Scientist: The target is a repressor protein, with this sequence: MSAILTPTKGESLLLHRRRKNLNQIEAAKEYDVHVDKYRDWEADRRLDDQPRRHLGELKPHEVCFLLRRRAGKTQREVAAALGCTRLWVIQMEDGKAPVERLREYWNI

The starting binder is a nanobody: EVQLVESGGGLVQPGGSLRLSCAASGFEASNDQMSWVRQAPGKGLEWIGTIWFSDSPDYNPSLKSLVTISRDNSKNTLYLQMNSLRAEDTATYYCAAQEMKKDLDGFTPKDYWGQGTTVTVSS

Predicted starting complex, target first:
Amino acid sequence: MSAILTPTKGESLLLHRRRKNLNQIEAAKEYDVHVDKYRDWEADRRLDDQPRRHLGELKPHEVCFLLRRRAGKTQREVAAALGCTRLWVIQMEDGKAPVERLREYWNI
Amino acid sequence: EVQLVESGGGLVQPGGSLRLSCAASGFEASNDQMSWVRQAPGKGLEWIGTIWFSDSPDYNPSLKSLVTISRDNSKNTLYLQMNSLRAEDTATYYCAAQEMKKDLDGFTPKDYWGQGTTVTVSS
Repeated sequence: MSAILTPTKGESLLLHRRRKNLNQIEAAKEYDVHVDKYRDWEADRRLDDQPRRHLGELKPHEVCFLLRRRAGKTQREVAAALGCTRLWVIQMEDGKAPVERLREYWNI
Repeated sequence: EVQLVESGGGLVQPGGSLRLSCAASGFEASNDQMSWVRQAPGKGLEWIGTIWFSDSPDYNPSLKSLVTISRDNSKNTLYLQMNSLRAEDTATYYCAAQEMKKDLDGFTPKDYWGQGTTVTVSS
């Protein structure tokens, strides 16, 4: 598994929104679309008119966040595997706590 | 079977230019995204840029002035033009591709990587 992750268009929207600390309703307003359409874009359920965002290099916490989502695991499941709280996983994925435990878990 | 094969690497003098190629087979480059990534000796992977069909490339801001990504859909080939090369550009350069595969309720990515081509910038 590569240590570098190539985001999808939906993932680029999701990370862009998280970097700006926006919820999906707020992000949808930026594109002048209904939040249901924006959610479809973010989840890669709709490709044909899906926008993309330049992210530059992804931060390590962002890579961990995307890896968890791609694996279909909840933050609670990862917390259980690490022997830590769900809140701690949330903080690491948000870049508000040191991410080394998650990087080791994902082998990156 | 999807295969990505990089070529065009070699030794080049500082200030020189080089064009790398990535030949894709078993994959319609025109339908999905393709990227260039590099790894200098003893360093981590560095994203260079990504291109989608009928769209302009996205670049790593730190490299944007040095590189140009293009594709030739008739040859199913991705290119990386590098100019004004420096010793720090010495690296193995990888081509990557991502297909979006239909799933139950949406699409999921599947990534493919080439084996890389080595560029050495030295006097």

Where do they meet?

Colleague: Mostly on target loops. Numbering runs sequentially along each chain, without an antibody scheme. The binder's framework covers target Ile4 and Gly56. Of its binding loops, CDR1 meets target Thr6 and Pro7, CDR2 faces target Lys9, Arg52 and His54, and CDR3 reaches target Thr6, Thr8, Asp44, Arg45, Leu47 and Arg70. Every structure and outcome here is computed rather than measured.

Scientist: What do the CDR3 swaps Phe107Tyr and Pro109Trp do?

Colleague: The modelled interface deteriorates sharply. Phe107 lies against target Arg45 and Leu47 and shares a backbone hydrogen bond with target Asp44, while Pro109 rests on target Thr8. The variant has no reliable placement, so crowding by the larger side chains is only a guess.

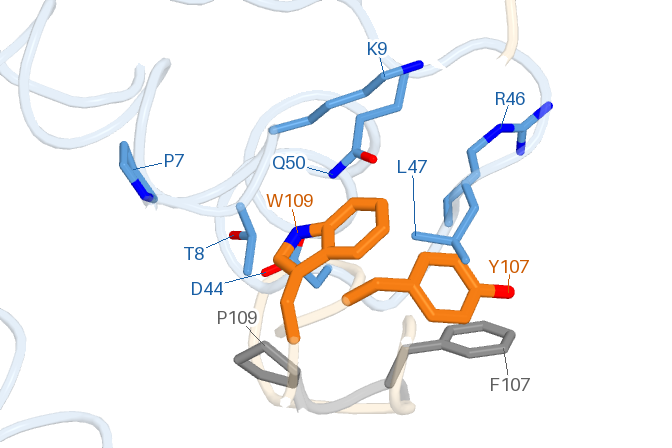
Phe107Tyr and Pro109Trp are overlaid on the earlier pose near target Thr8, Asp44 and Leu47, with old side chains gray, new ones orange and target residues blue. Here and below, any dashes link polar atoms that lie close in one sampled model; the text counts only contacts that most of the models share.

Scientist: And Ser56Gly with Asp58Tyr, in CDR2?

Colleague: There is a large deterioration from the start. Ser56's backbone hydrogen-bonds to target Arg52, and Asp58 sits against target His54. The new contacts are uncertain, though glycine may loosen the loop and tyrosine may fit poorly.

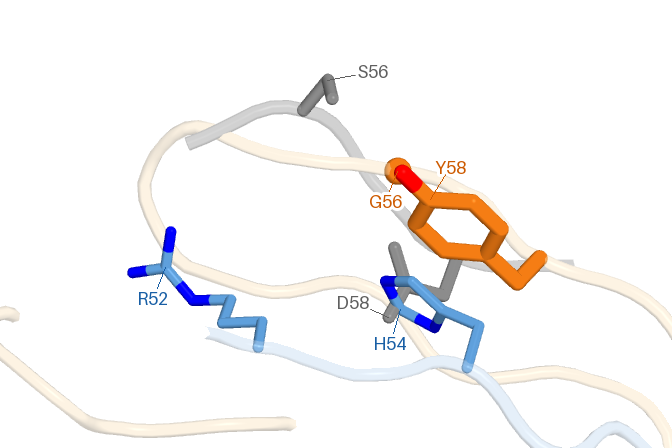
Ser56Gly and Asp58Tyr appear beside target Arg52 and His54.

Scientist: Suppose Asp58Tyr comes with Trp52Phe instead?

Colleague: The interface again deteriorates greatly, and the prediction settles on no clear arrangement. The binder's Trp52, in CDR2, lies against target Lys9 and Arg52, and phenylalanine offers them a smaller ring. Asp58Tyr is common to both designs, but neither isolates it.

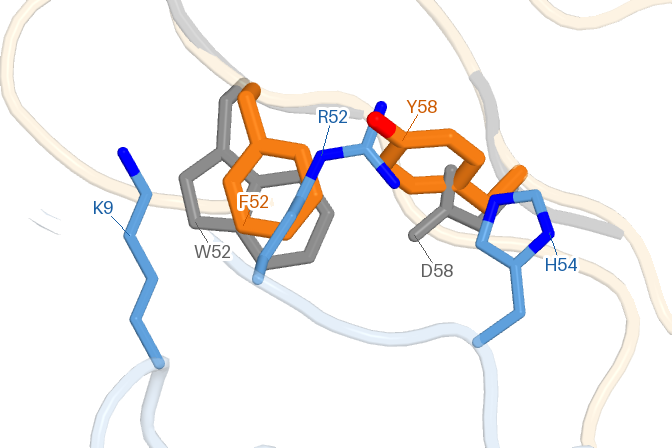
Trp52Phe and Asp58Tyr are laid onto the earlier pose near target Lys9, Arg52 and His54.

Scientist: What about Asp58Leu with Gly106Lys in CDR3?

Colleague: This pair brings a steep deterioration, so the start remains the current lead. Leucine removes the negative charge beside target His54, and lysine adds a long, positive side chain where glycine grazes target Asp44 and Arg45. The model is too uncertain to separate their effects.

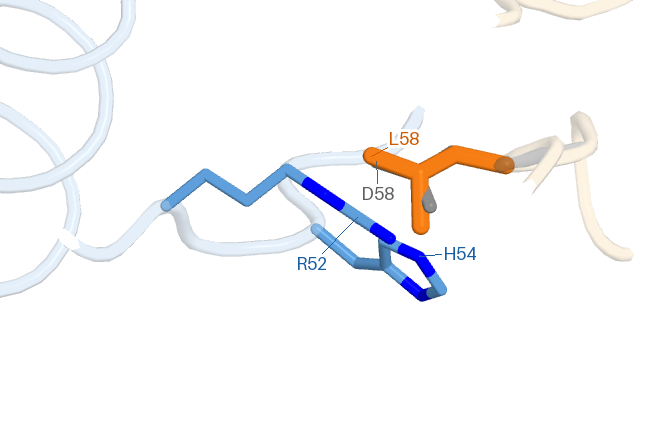
Asp58Leu is superimposed on the earlier pose beside target Arg52 and His54.

Scientist: How does Gln33Thr in CDR1 fare?

Colleague: The modelled interface improves, making this the current lead. Gln33 touches target Thr6 and hydrogen-bonds to the backbone of target Pro7, whereas the shorter threonine only brushes Thr6. Elsewhere, binder Gln98 settles against target Thr6, and binder Ser56 gains a backbone hydrogen bond to target His54. Those adjustments may outweigh the local loss.

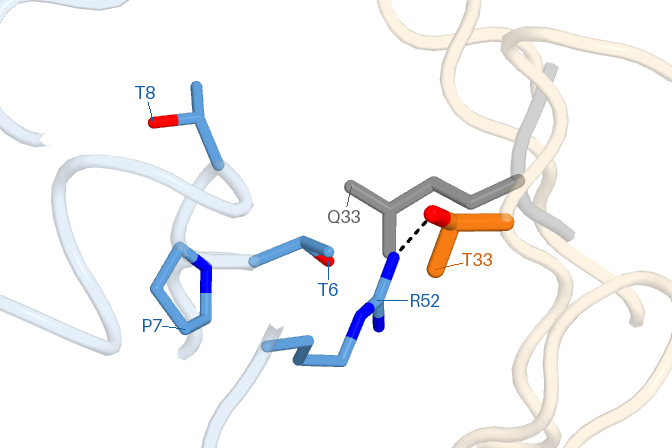
Gln33Thr is shown with target Thr6, Pro7, Thr8 and Arg52.

Scientist: On that lead, what follows from Ser56Arg, Tyr59Leu and Gly106Leu?

Colleague: A severe deterioration, with no dependable structure. In CDR2, Ser56 bonds to target His54 and Tyr59 skims target Gly56, while Gly106 has little contact. Arginine might be repelled by target Arg52, but any of these swaps could be responsible.

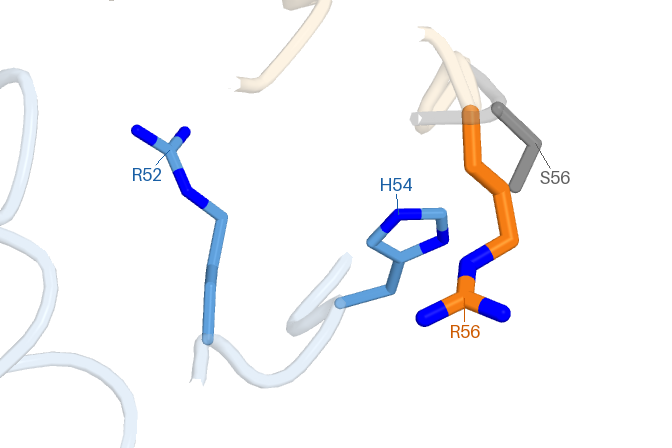
Ser56Arg is overlaid on the earlier pose near target Arg52 and His54.

Scientist: And Ser35Glu, Asp55His and Asp111Ser, one in each binding loop?

Colleague: The interface deteriorates heavily. In the current lead, Ser35 and Asp111 hardly reach target Thr6, and Asp55 has no consistent partner. The variant cannot be placed reliably, and these faint contacts don't explain the result.

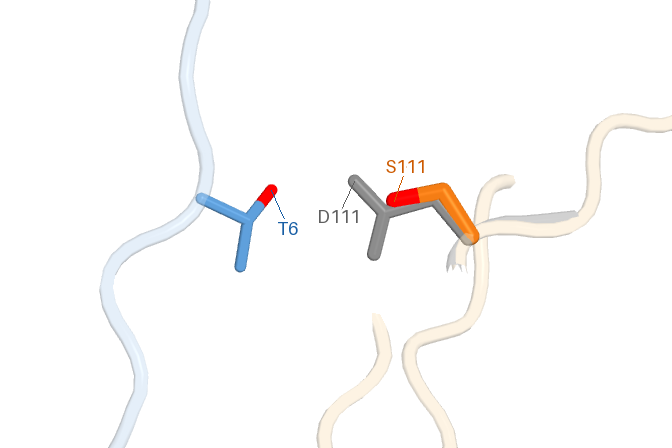
Asp111Ser is laid onto the earlier pose beside target Thr6.

Scientist: What does Gly106Lys do alone?

Colleague: It causes a large deterioration, leaving the binder's position unresolved. Glycine only grazes target Asp44 and Arg45. In this lead, the loop may lack room for lysine or depend on glycine's flexibility.

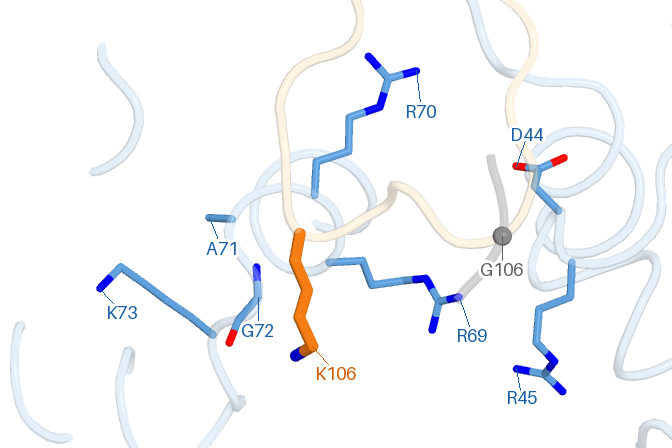
Gly106Lys is superimposed on the earlier pose near target Asp44, Arg45 and Arg70.

Scientist: What if Gly106Lys comes with Thr33Gln and Trp52Asp?

Colleague: The modelled interface improves, and all three swaps carry forward. Where tryptophan lay against target Lys9 and Arg52, the negative Asp52 forms salt bridges with both. Gln33 recovers its bond to target Pro7 and touches target Lys9, while binder Gln98 shifts its packing from target Thr6 to Thr8. Lys106 now rests on target Arg45, so its effect seems to depend on context. Charge pairing is a plausible source of the gain, though no swap earns sole credit.

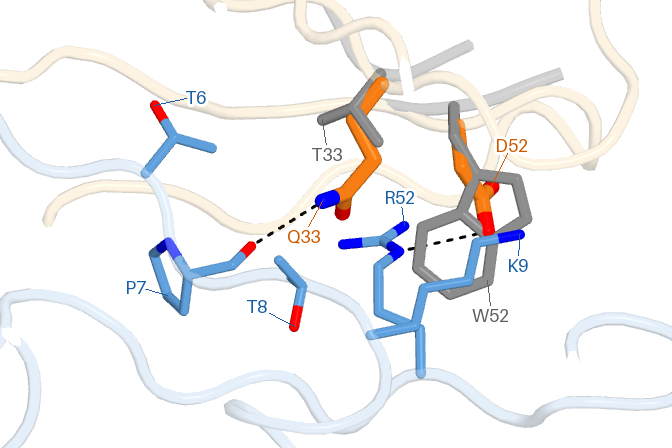
Trp52Asp and Thr33Gln appear with target Thr6, Pro7, Lys9 and Arg52.

Scientist: How about Ser56Thr in CDR2?

Colleague: The interface is essentially unchanged, and the current lead keeps serine. Both residues hydrogen-bond to target Arg52 and His54 through their backbone, which probably explains why an extra methyl group matters little.

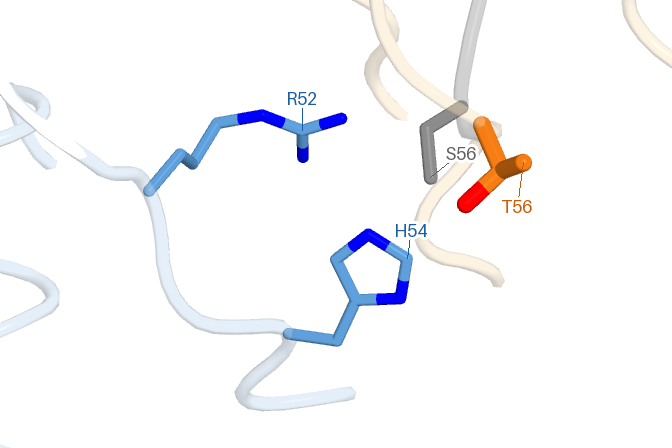
Ser56Thr is shown beside target Arg52 and His54.

Scientist: And Ser35Thr with Asp52Glu?

Colleague: The modelled interface deteriorates markedly. Binder position 35 still only brushes target Thr6. Glu52 keeps the salt bridges to target Lys9 and Arg52, but both it and binder Gln33 lose their packing against Lys9. Binder Asp111 gains a salt bridge to target Arg70 without rescuing the design. The longer acid may fit less snugly, though threonine's branching could also matter.

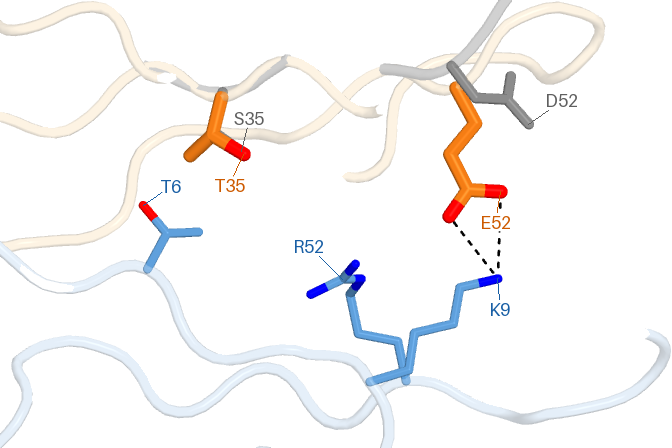
Asp52Glu and Ser35Thr appear near target Thr6, Lys9 and Arg52, with the old binder laid onto the new pose.

Scientist: What happens with Asn31Leu in CDR1 and Asp105Val in CDR3?

Colleague: The interface improves, and this design becomes the current lead. Direct contacts explain little: Leu31 loses asparagine's faint touch on target Leu47, and Val105, like aspartate, only skims target Arg45. Elsewhere, binder Asp32 takes over the salt bridge to target Lys9 from Asp52, which also stops packing there. Binder Gln33 and the backbone of binder Thr50 gain hydrogen bonds to target Arg52, while Ser56 loses its backbone bond to target His54. The hydrophobic pair may act indirectly, by reshaping the loops.

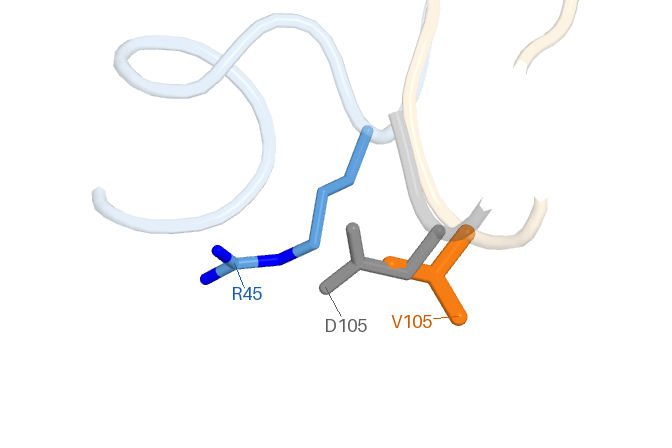
Asp105Val is shown next to target Arg45.

Scientist: What of Pro57Tyr in CDR2, with Met100Asn and Pro109Gln in CDR3?

Colleague: The deterioration is large, and no trustworthy arrangement emerges. Pro57 scarcely meets target His54, but Met100 and Pro109 both cover target Thr8, and Met100 also reaches target Asp44. Polar amides may replace that packing poorly, and losing prolines may loosen both loops.

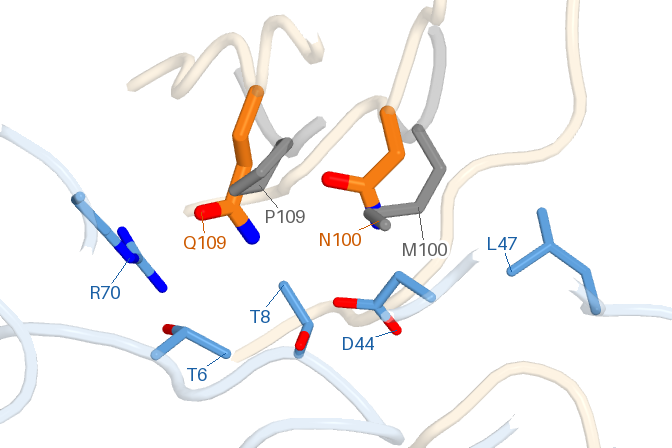
Met100Asn and Pro109Gln are overlaid on the earlier pose near target Thr8, Asp44 and Leu47.

Scientist: And Thr50Gln, Asp52Trp and Asp58Ser, all in CDR2?

Colleague: The modelled interface deteriorates sharply. Trp52 lies against target Lys9, Arg52 and His54 and hydrogen-bonds to that histidine, but cannot replace the salt bridge to Arg52. Binder positions 33, 50 and 56 also lose their hydrogen bonds to that arginine, and Ser56 loses its bond to target His54. Ser58 still touches the histidine but lacks aspartate's bonds to the backbone of target Leu55 and Gly56. Binder Asp55 and Asp111 gain contacts with target Arg52 and Arg70 respectively, yet the lost polar network seems to matter more.

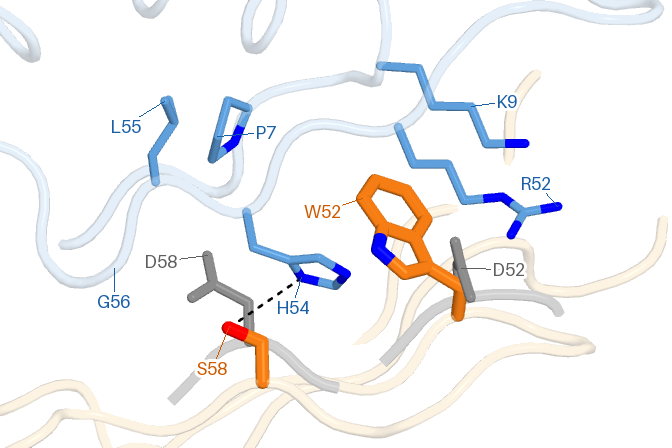
Asp52Trp and Asp58Ser appear with target Lys9, Arg52, His54, Leu55 and Gly56.

Scientist: What does Thr50Tyr do by itself?

Colleague: The interface deteriorates greatly. Tyrosine leans on target Arg52 in place of Thr50's backbone hydrogen bond. Binder Asp52 replaces Asp32 as the partner of target Lys9, and Asp111 pairs with target Arg70. However, Gln33 loses its bond to target Pro7, and framework Val37 leaves target Ile4. The bulky ring may push the binder out of register.

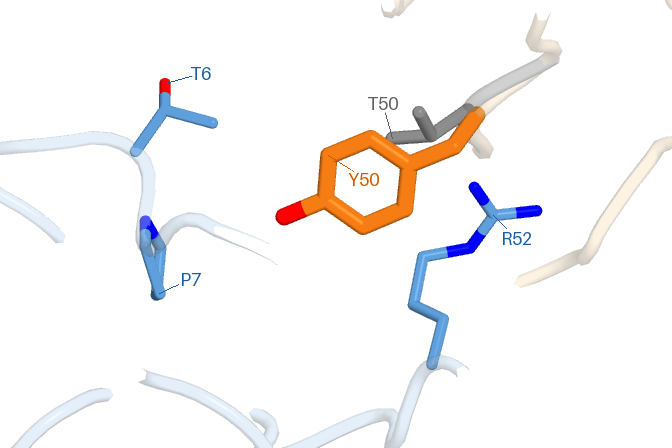
Thr50Tyr is shown near target Thr6, Pro7 and Arg52, with the old binder laid onto the new pose.

Scientist: And Pro109Gly in CDR3?

Colleague: A steep deterioration follows, with no reliable placement. Proline rests on target Thr8 and restrains the backbone, so glycine probably sacrifices both packing and loop shape.

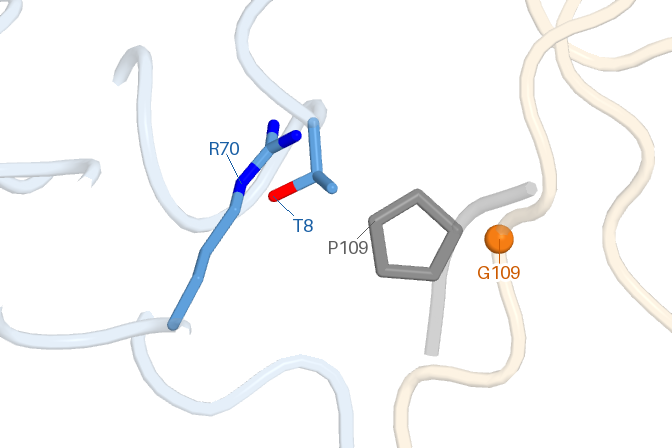
Pro109Gly is superimposed on the earlier pose near target Thr8 and Arg70.

Scientist: Which design comes out best overall?

Colleague: The one carrying Asn31Leu, Trp52Asp, Asp105Val and Gly106Lys. Its modelled interface improves greatly over the start and is predicted with confidence. Its sequence is: EVQLVESGGGLVQPGGSLRLSCAASGFEASLDQMSWVRQAPGKGLEWIGTIDFSDSPDYNPSLKSLVTISRDNSKNTLYLQMNSLRAEDTATYYCAAQEMKKDLVKFTPKDYWGQGTTVTVSS

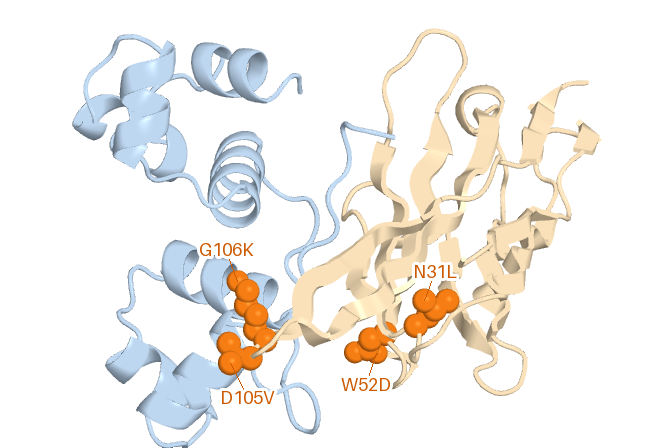
The whole final complex shows the target in pale blue and the binder in pale orange, with side chains that differ from the start as orange spheres.

Scientist: So what does this target want from a binder?

Colleague: The predictions favor short acids facing its positive residues: binder Asp32 at target Lys9, and binder Asp52 at target Arg52. Around that arginine they favor hydrogen bonds from binder Gln33, a compact Thr50, and serine or threonine at 56, with Asp58 holding the nearby target backbone.

They also favor keeping the nonpolar contacts. Binder Met100 and Pro109 cover target Thr8, and Phe107 covers target Arg45 and Leu47. Framework Val37, Leu45, Tyr94 and Trp113 gather around target Met1 and Ile4, and Trp47 meets target Gly56 and Glu57, though no swap tests these framework positions.

The clearest things to avoid are tyrosine at binder position 50 and glycine at 109. Replacing Asp58 or lengthening Asp52 also looks unfavorable, but only combined swaps support that. Lysine at 106 is disfavored alone and appears in improved designs only alongside Gln33 and Asp52, so the predictions favor keeping those residues together.